# Fitting an antibody to a ferredoxin, side chain by side chain

A phenylalanine sits on a strand of our target, a ferredoxin from Burkholderiales, offering an aromatic ring among polar and small hydrophobic neighbours. Facing it is an antibody Fv.

Target: MYVILTSKPGQFRTEPVEGLRPLESFDYLFFGRCKARFVIAELEAECKVPVIDETPPEVVNHVPTKFLEKFETVALAREALRQLVREGDADVALVRT

Starting antibody: VH: EVKLHQSGAELVNPGASVKISCKAPGYSLTIDFIEWVKQRPGHGLEWIGEIFPRYGYTNYNEKFKDKATFTADTSSNTAYMQLSSLTSDDSAVYYCAKKDLIYWGQGTTVTVSS VL: DIELTQSPSSMYASLGERVTITCKASQDIKKFLNWFQQKPGKSPKTLIYHANKLLDGVPSRFSGSGSGQDYSLIISSLEFEDMGIYYCLQDDVLPYTFGGGTKLELK

In silico complex, binder last:
């Protein structure tokens, strides 16, 4: 199964842990400003994602993967990300990194 | 168009609390912030703050830090705002919104009895 | 906090008239300014985002311009359904802040 991890630069980041194998990453650009970063990861075992507040103090939340939407294939996860661009206008871009 | 649906109007006593729901069926609740806004005649519009429901990450406007509490239930695609210690100044229409205040809910009127 | 000053606070205009509403920010907001319309008893409807980008389904008579601190909403030819209150909003810096509104009434 696959999940999508989200980071919002300057607000919070997600970090990889054992049990989550990162596969593909994307920058979500809004008029050239990166408003989010997405990582498609393989969920090898249920675990907790560290979500780190990027403002002082840098508090860490551990979010159970059981609450994340699951995708049967990487292609389905990738399509879910493409829907974000379609819901935005032409000034939204998803850039593979 | 608008895919956010808010809970109905509330009439409450001073000193009570109220919890407003905002449903975002499907997709955006798990990927975007939900924004909360207060509207009163004579005071305009005020951004209360936001929650990233997937991770429970919150930002509060300093004016509302002691008034509002955001929560979310990702299994039901619902965000919540609780307003505490209500006074007449809290009587307003409250909106939820998504995608940086581009898409708005229908509003929830809160009336604090005098 | 970033202060947004809208002008005018209210106005009357005739059908077919060109209407201009301005919004001045207390600092450079890098075009992170949205315009929305609110009709009586209704929720806000966003018309313009990022200073000059028209949302899908918004009539082409609406346009936005500006950069830095100075922004404008333009209605090229006023129509009956354009009556309401217009607000600007900056989403560059937290906390997000709103202009005071411009009430547009038909003559």

All structures and binding effects here are computed, and only experiments could confirm them.

H: and L: mark the antibody's heavy and light chains, and target residues have no prefix. Numbering runs sequentially along each chain. Every step modifies the incumbent, the best design so far, and is judged against it.

## Step 1: H:D32H and H:R54Q

H:D32 in CDR-H1 grazes K8. H:R54 in CDR-H2 hydrogen-bonds to the I4 backbone and rests against L68. Where does the double substitution stand?

Prediction: far ahead, and both substitutions carry forward.

H:Q54 keeps the arginine's contacts and adds a hydrogen bond to T6, while H:H32 brushes L84. A neutral amide may suit this strand, which already carries the positive K8, but neither substitution can be credited alone.

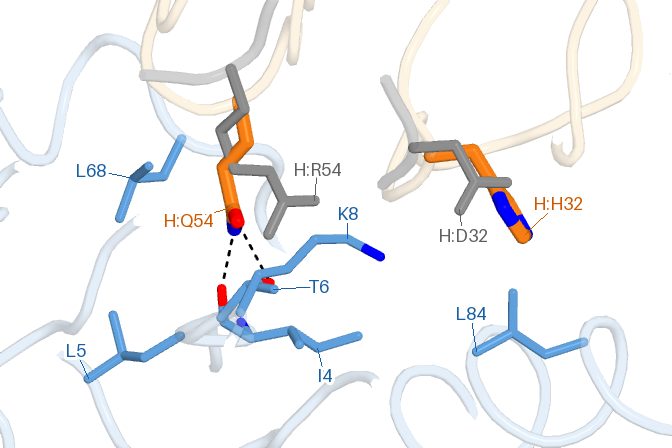
H:R54Q and H:D32H near I4, T6, K8, L68 and L84, with old side chains gray, new ones orange and target residues blue. In every panel, a dashed line is a polar contact in that particular model; only those that persist from model to model count as bonds in the text.

## Step 2: H:F33M

In CDR-H1, H:F33 lies against K8, Q11 and F12. Is methionine an upgrade?

Prediction: yes, an upgrade, and the new incumbent.

H:M33 touches only K8, but its neighbours gain contacts with E69, L81 and Q83, while H:Y57 loses some. A flexible side chain may let the loop settle more comfortably.

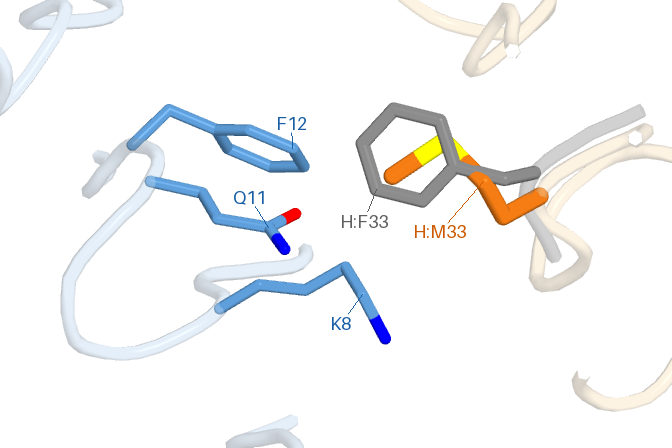
H:F33M beside K8, Q11 and F12.

## Step 3: H:Y55M

H:Y55 in CDR-H2 nestles among T6, F12, T14, V51 and V63 and hydrogen-bonds to the T6 backbone. Does methionine weaken or strengthen the association?

Prediction: it weakens it greatly, so tyrosine stays.

H:M55 reaches L5, F12, T14 and V51 but loses T6 and V63. Hydrophobicity alone seems insufficient for this pocket.

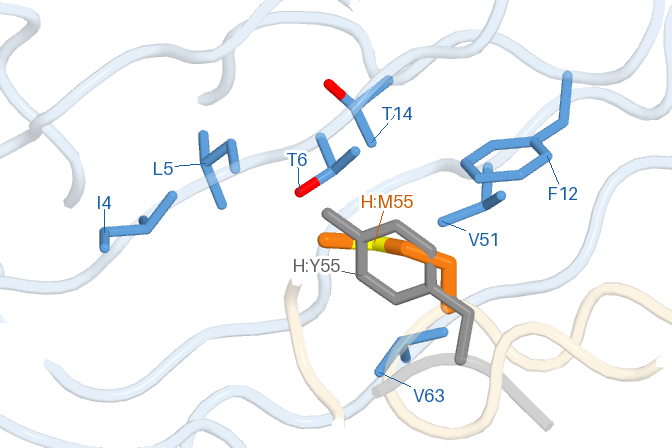
H:Y55M among L5, T6, F12, T14, V51 and V63.

## Step 4: L:K53R

L:K53 in CDR-L2 leans on F31 and forms a salt bridge with D91. Would arginine tighten or loosen the grip?

Prediction: tighten it, and arginine is kept.

L:R53 preserves those contacts and also pairs with D89. Its broad guanidinium group probably suits this acidic loop, although the extra bridge does not persist in later modelling.

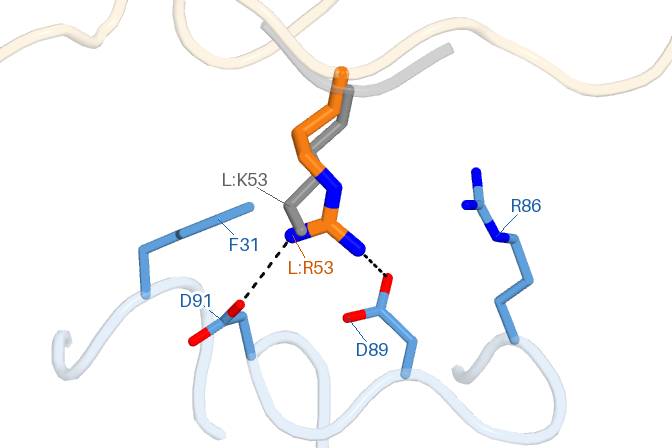
L:K53R with F31, D89 and D91.

## Step 5: H:F52G

The ring of H:F52 in CDR-H2 presses against T6 and F12. Where does glycine leave the design?

Prediction: far behind the incumbent.

H:G52 makes no lasting target contact, and new hydrogen bonds from H:Q54 and H:N59 fail to compensate. Removing the ring likely leaves a gap and a floppier loop.

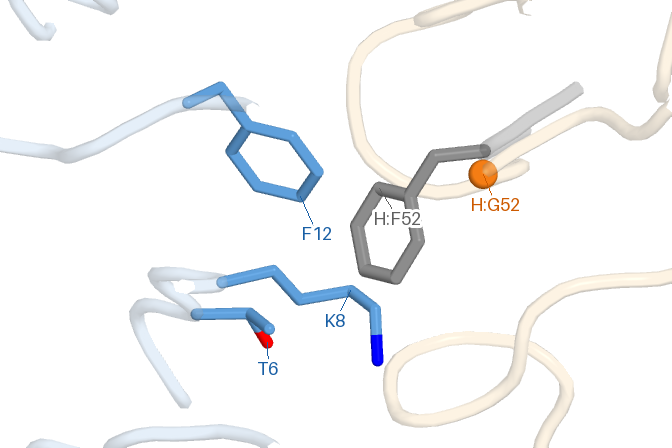
H:F52G opposite T6, K8 and F12.

## Step 6: H:I31L and L:L55M

H:I31 in CDR-H1 now only skims A80 and Q83, and L:L55 in CDR-L2 has no stable contact. Is this pair an upgrade?

Prediction: yes, and both join the incumbent.

H:L31 settles against I4 and L84, H:H32 gains a hydrogen bond to E87, and L:M55 just reaches D89. Leucine's branching may fit the hydrophobic patch better, though its contribution is not isolated.

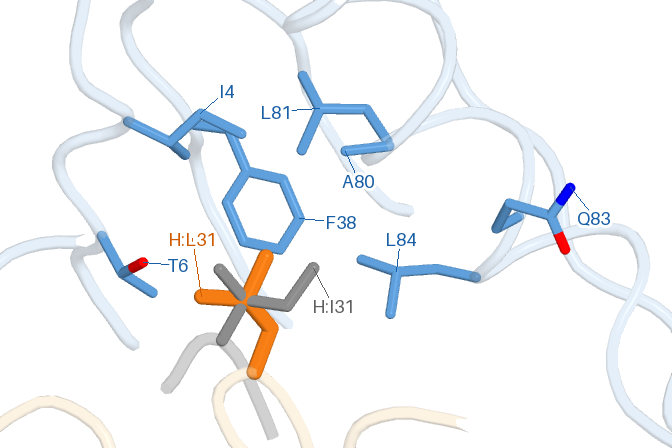
H:I31L near I4, A80, Q83 and L84.

## Step 7: H:D100S

H:D100 in CDR-H3 forms a salt bridge with K35. Does serine weaken or strengthen binding?

Prediction: it weakens it, so aspartate remains.

H:S100 hardly reaches K35. A short, neutral hydroxyl is presumably a poor replacement for a complementary charge.

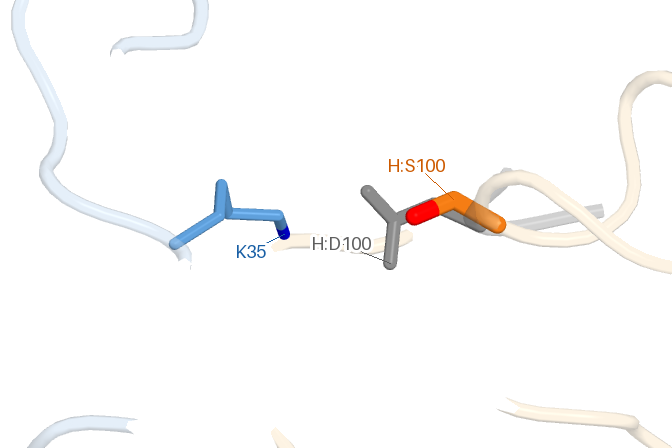
H:D100S facing K35.

## Step 8: H:Y55F and L:K30Y

H:Y55 bonds to the T6 backbone from its pocket, while L:K30 in CDR-L1 sits near the similarly positive R33. Would these substitutions tighten or loosen the hold?

Prediction: loosen it, and neither is kept.

H:F55 retains the packing but loses the hydrogen bond. L:Y30 removes the like-charge pairing yet only brushes R33. The missing hydroxyl at H:55 is a plausible cause, but either change could contribute.

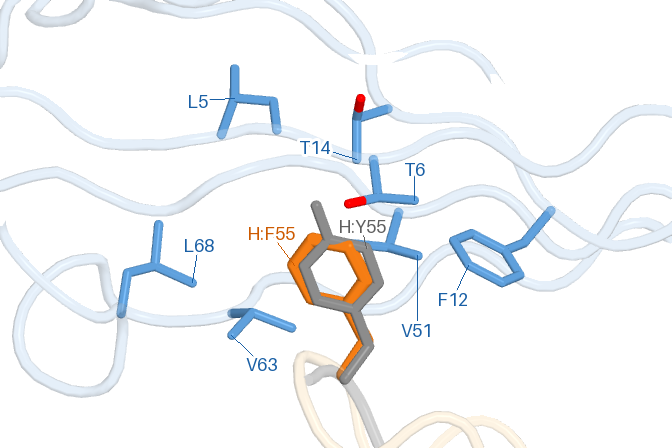
H:Y55F among T6, F12, T14, V51 and V63.

## Step 9: H:D100G and H:Y103K

In CDR-H3, H:D100 pairs with K35, while H:Y103 lies against G88 and hydrogen-bonds to the D89 backbone. Where does this variant stand?

Prediction: behind the incumbent.

Neither new residue holds a target contact. Losing the salt bridge could explain the decline, as in step 7, leaving the lysine's effect uncertain.

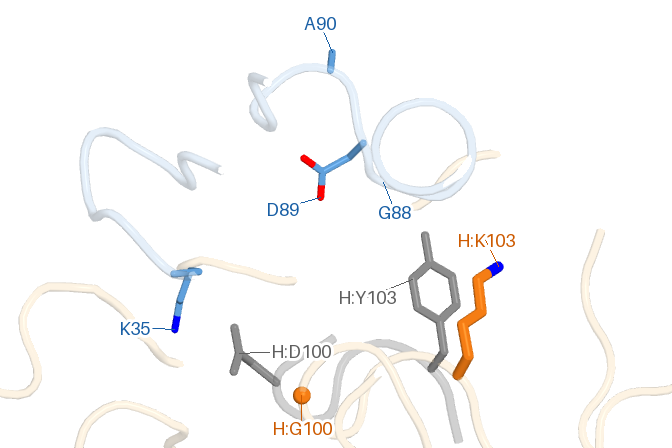
H:D100G and H:Y103K with K35, G88 and D89.

## Step 10: H:Y27H

H:Y27 in CDR-H1 rests on E87. Is histidine an upgrade?

Prediction: no, more of a sidegrade, so tyrosine stays.

H:H27 keeps that contact and adds a hydrogen bond to E87. The bond may merely replace ones made with water.

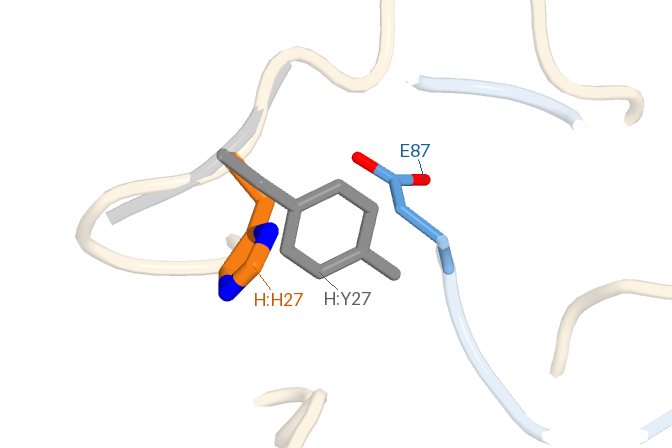
H:Y27H beside E87.

## Step 11: H:Y103F and L:D56S

H:Y103 engages G88 and D89. L:D56 in CDR-L2 touches D89 and bonds to it through its own backbone, despite their shared charge. Does the pair weaken or strengthen the association?

Prediction: it does neither, and the incumbent stands.

H:F103 only grazes E87, and L:S56 disengages. Relief of repulsion might offset the lost contacts, or those contacts may matter little.

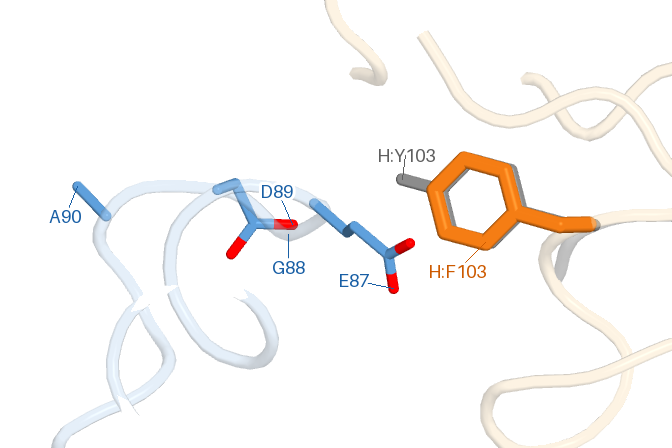
H:Y103F near E87, G88 and D89.

## Step 12: H:Y55Q and H:N59I

H:Y55 occupies its pocket beside F12, while H:N59, also in CDR-H2, lightly touches Q11. Would these substitutions tighten or loosen the grip?

Prediction: loosen it sharply, and both are dropped.

H:I59 leans on Q11. H:Q55 still meets T6, F12 and V51 but loses T14, V63 and the backbone hydrogen bond. Given step 3, losing tyrosine is the likelier cause.

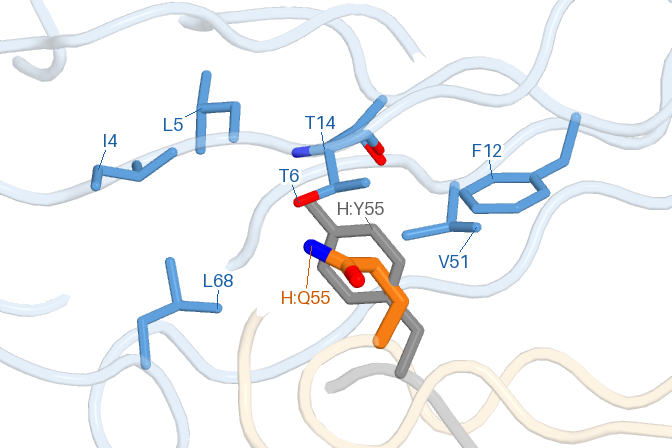
H:Y55Q among T6, F12, T14 and V51.

## Step 13: H:Y27I and H:I102V

H:Y27 contacts E87, and H:I102 in CDR-H3 skims A90. Where do smaller side chains leave the design?

Prediction: level with the incumbent, which stays.

H:I27 still rests on E87, while H:V102 falls out of contact. Together with step 10, this suggests H:27 tolerates varied shapes.

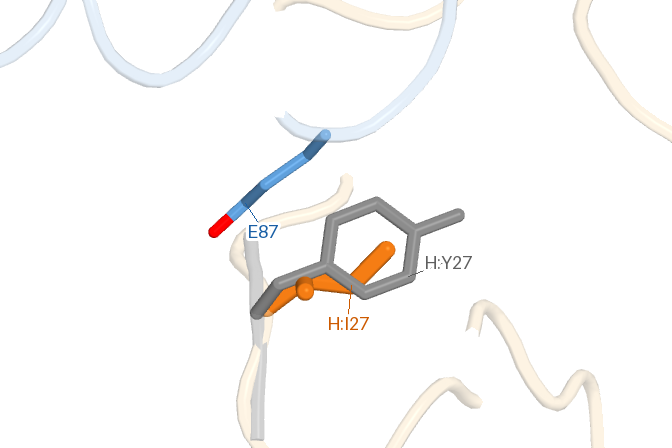
H:Y27I beside E87.

## Step 14: H:F52L

H:F52 now spans T6, K8 and F12. Is leucine an upgrade?

Prediction: no, a downgrade.

H:L52 keeps T6 and F12 but misses K8. The penalty is milder than with glycine, suggesting that hydrophobic bulk does part of the job and a broad ring does more.

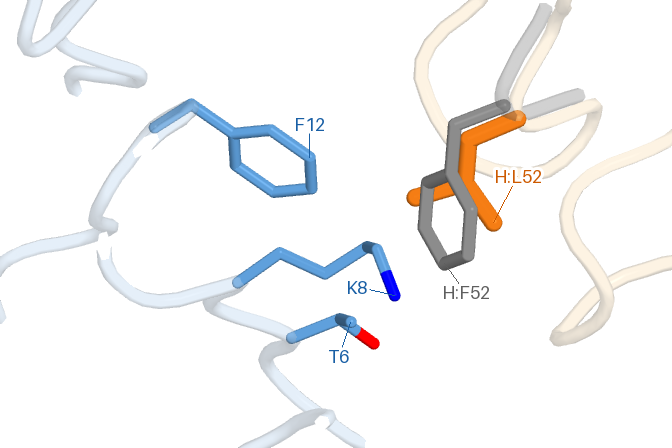
H:F52L opposite T6, K8 and F12.

## Step 15: H:M33F

H:M33 touches K8. Does restoring the original phenylalanine weaken or strengthen binding?

Prediction: it weakens it, so methionine remains.

The ring regains Q11 and F12, while CDR-H3 loses contacts with E87 and G88. Local contacts do not explain the result, but it agrees with step 2; the ring may shift how the antibody sits.

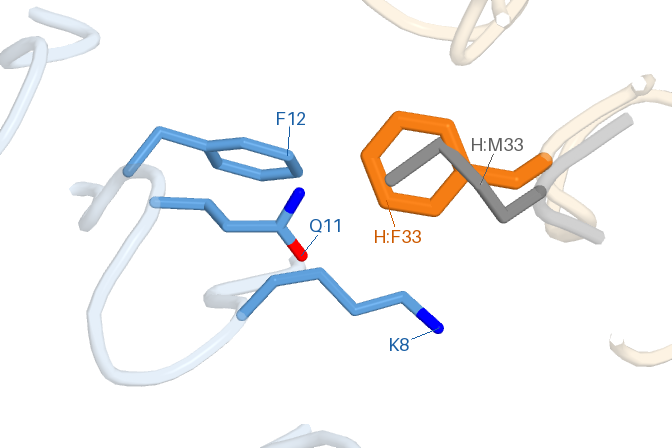
H:M33F beside K8, Q11 and F12.

## Step 16: L:D92G

L:D92 in CDR-L3 holds R33 through a salt bridge and a hydrogen bond from its own backbone. Would glycine tighten or loosen the hold?

Prediction: loosen it, so aspartate stays.

L:G92 retains only the backbone bond, which suggests the charge pairing matters in itself.

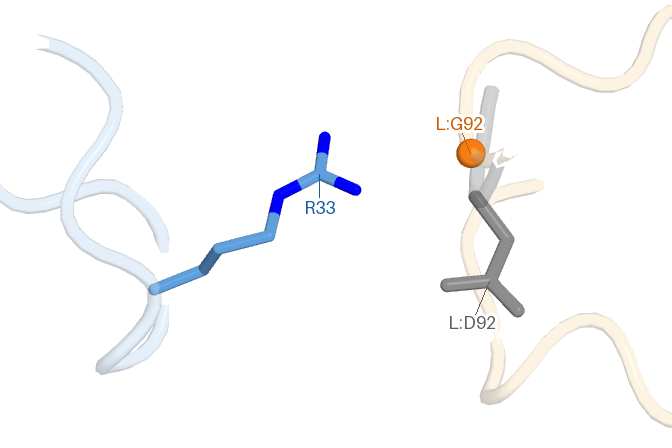
L:D92G facing R33.

## The overall best design

The incumbent from step 6 finishes on top, predicted to bind far better than the start. It carries H:I31L, H:D32H, H:F33M, H:R54Q, L:K53R and L:L55M.

Final antibody: VH: EVKLHQSGAELVNPGASVKISCKAPGYSLTLHMIEWVKQRPGHGLEWIGEIFPQYGYTNYNEKFKDKATFTADTSSNTAYMQLSSLTSDDSAVYYCAKKDLIYWGQGTTVTVSS VL: DIELTQSPSSMYASLGERVTITCKASQDIKKFLNWFQQKPGKSPKTLIYHANRLMDGVPSRFSGSGSGQDYSLIISSLEFEDMGIYYCLQDDVLPYTFGGGTKLELK

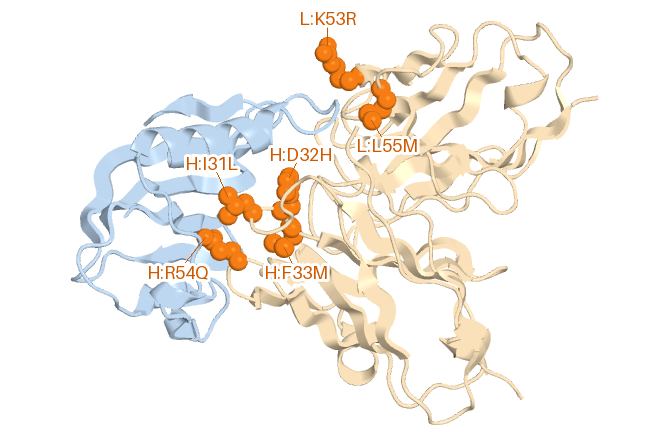
The final complex, with the target pale blue, the antibody pale orange and side chains that differ from the start as orange spheres.

## What this target wants

The predictions favor aromatic CDR-H2 residues against the strands around F12. H:Y55 combines pocket filling with a hydrogen bond to the T6 backbone, and H:F52 supplies a broad ring. Nearby, flexible methionine is preferred to phenylalanine at H:33. H:Q54, H:H32 and H:L31 belong to favorable pairs of substitutions, so their individual worth is unresolved.

The predictions also favor complementary charges: aspartate at H:100 for K35, aspartate at L:92 for R33, and arginine at L:53 for the acidic loop around D91. H:27 appears tolerant.

They argue against shrinking H:F52, replacing H:Y55 or removing either salt-bridging aspartate. Extra contacts at a single position do not reliably improve predicted binding, so each side chain is best judged with the whole interface in view.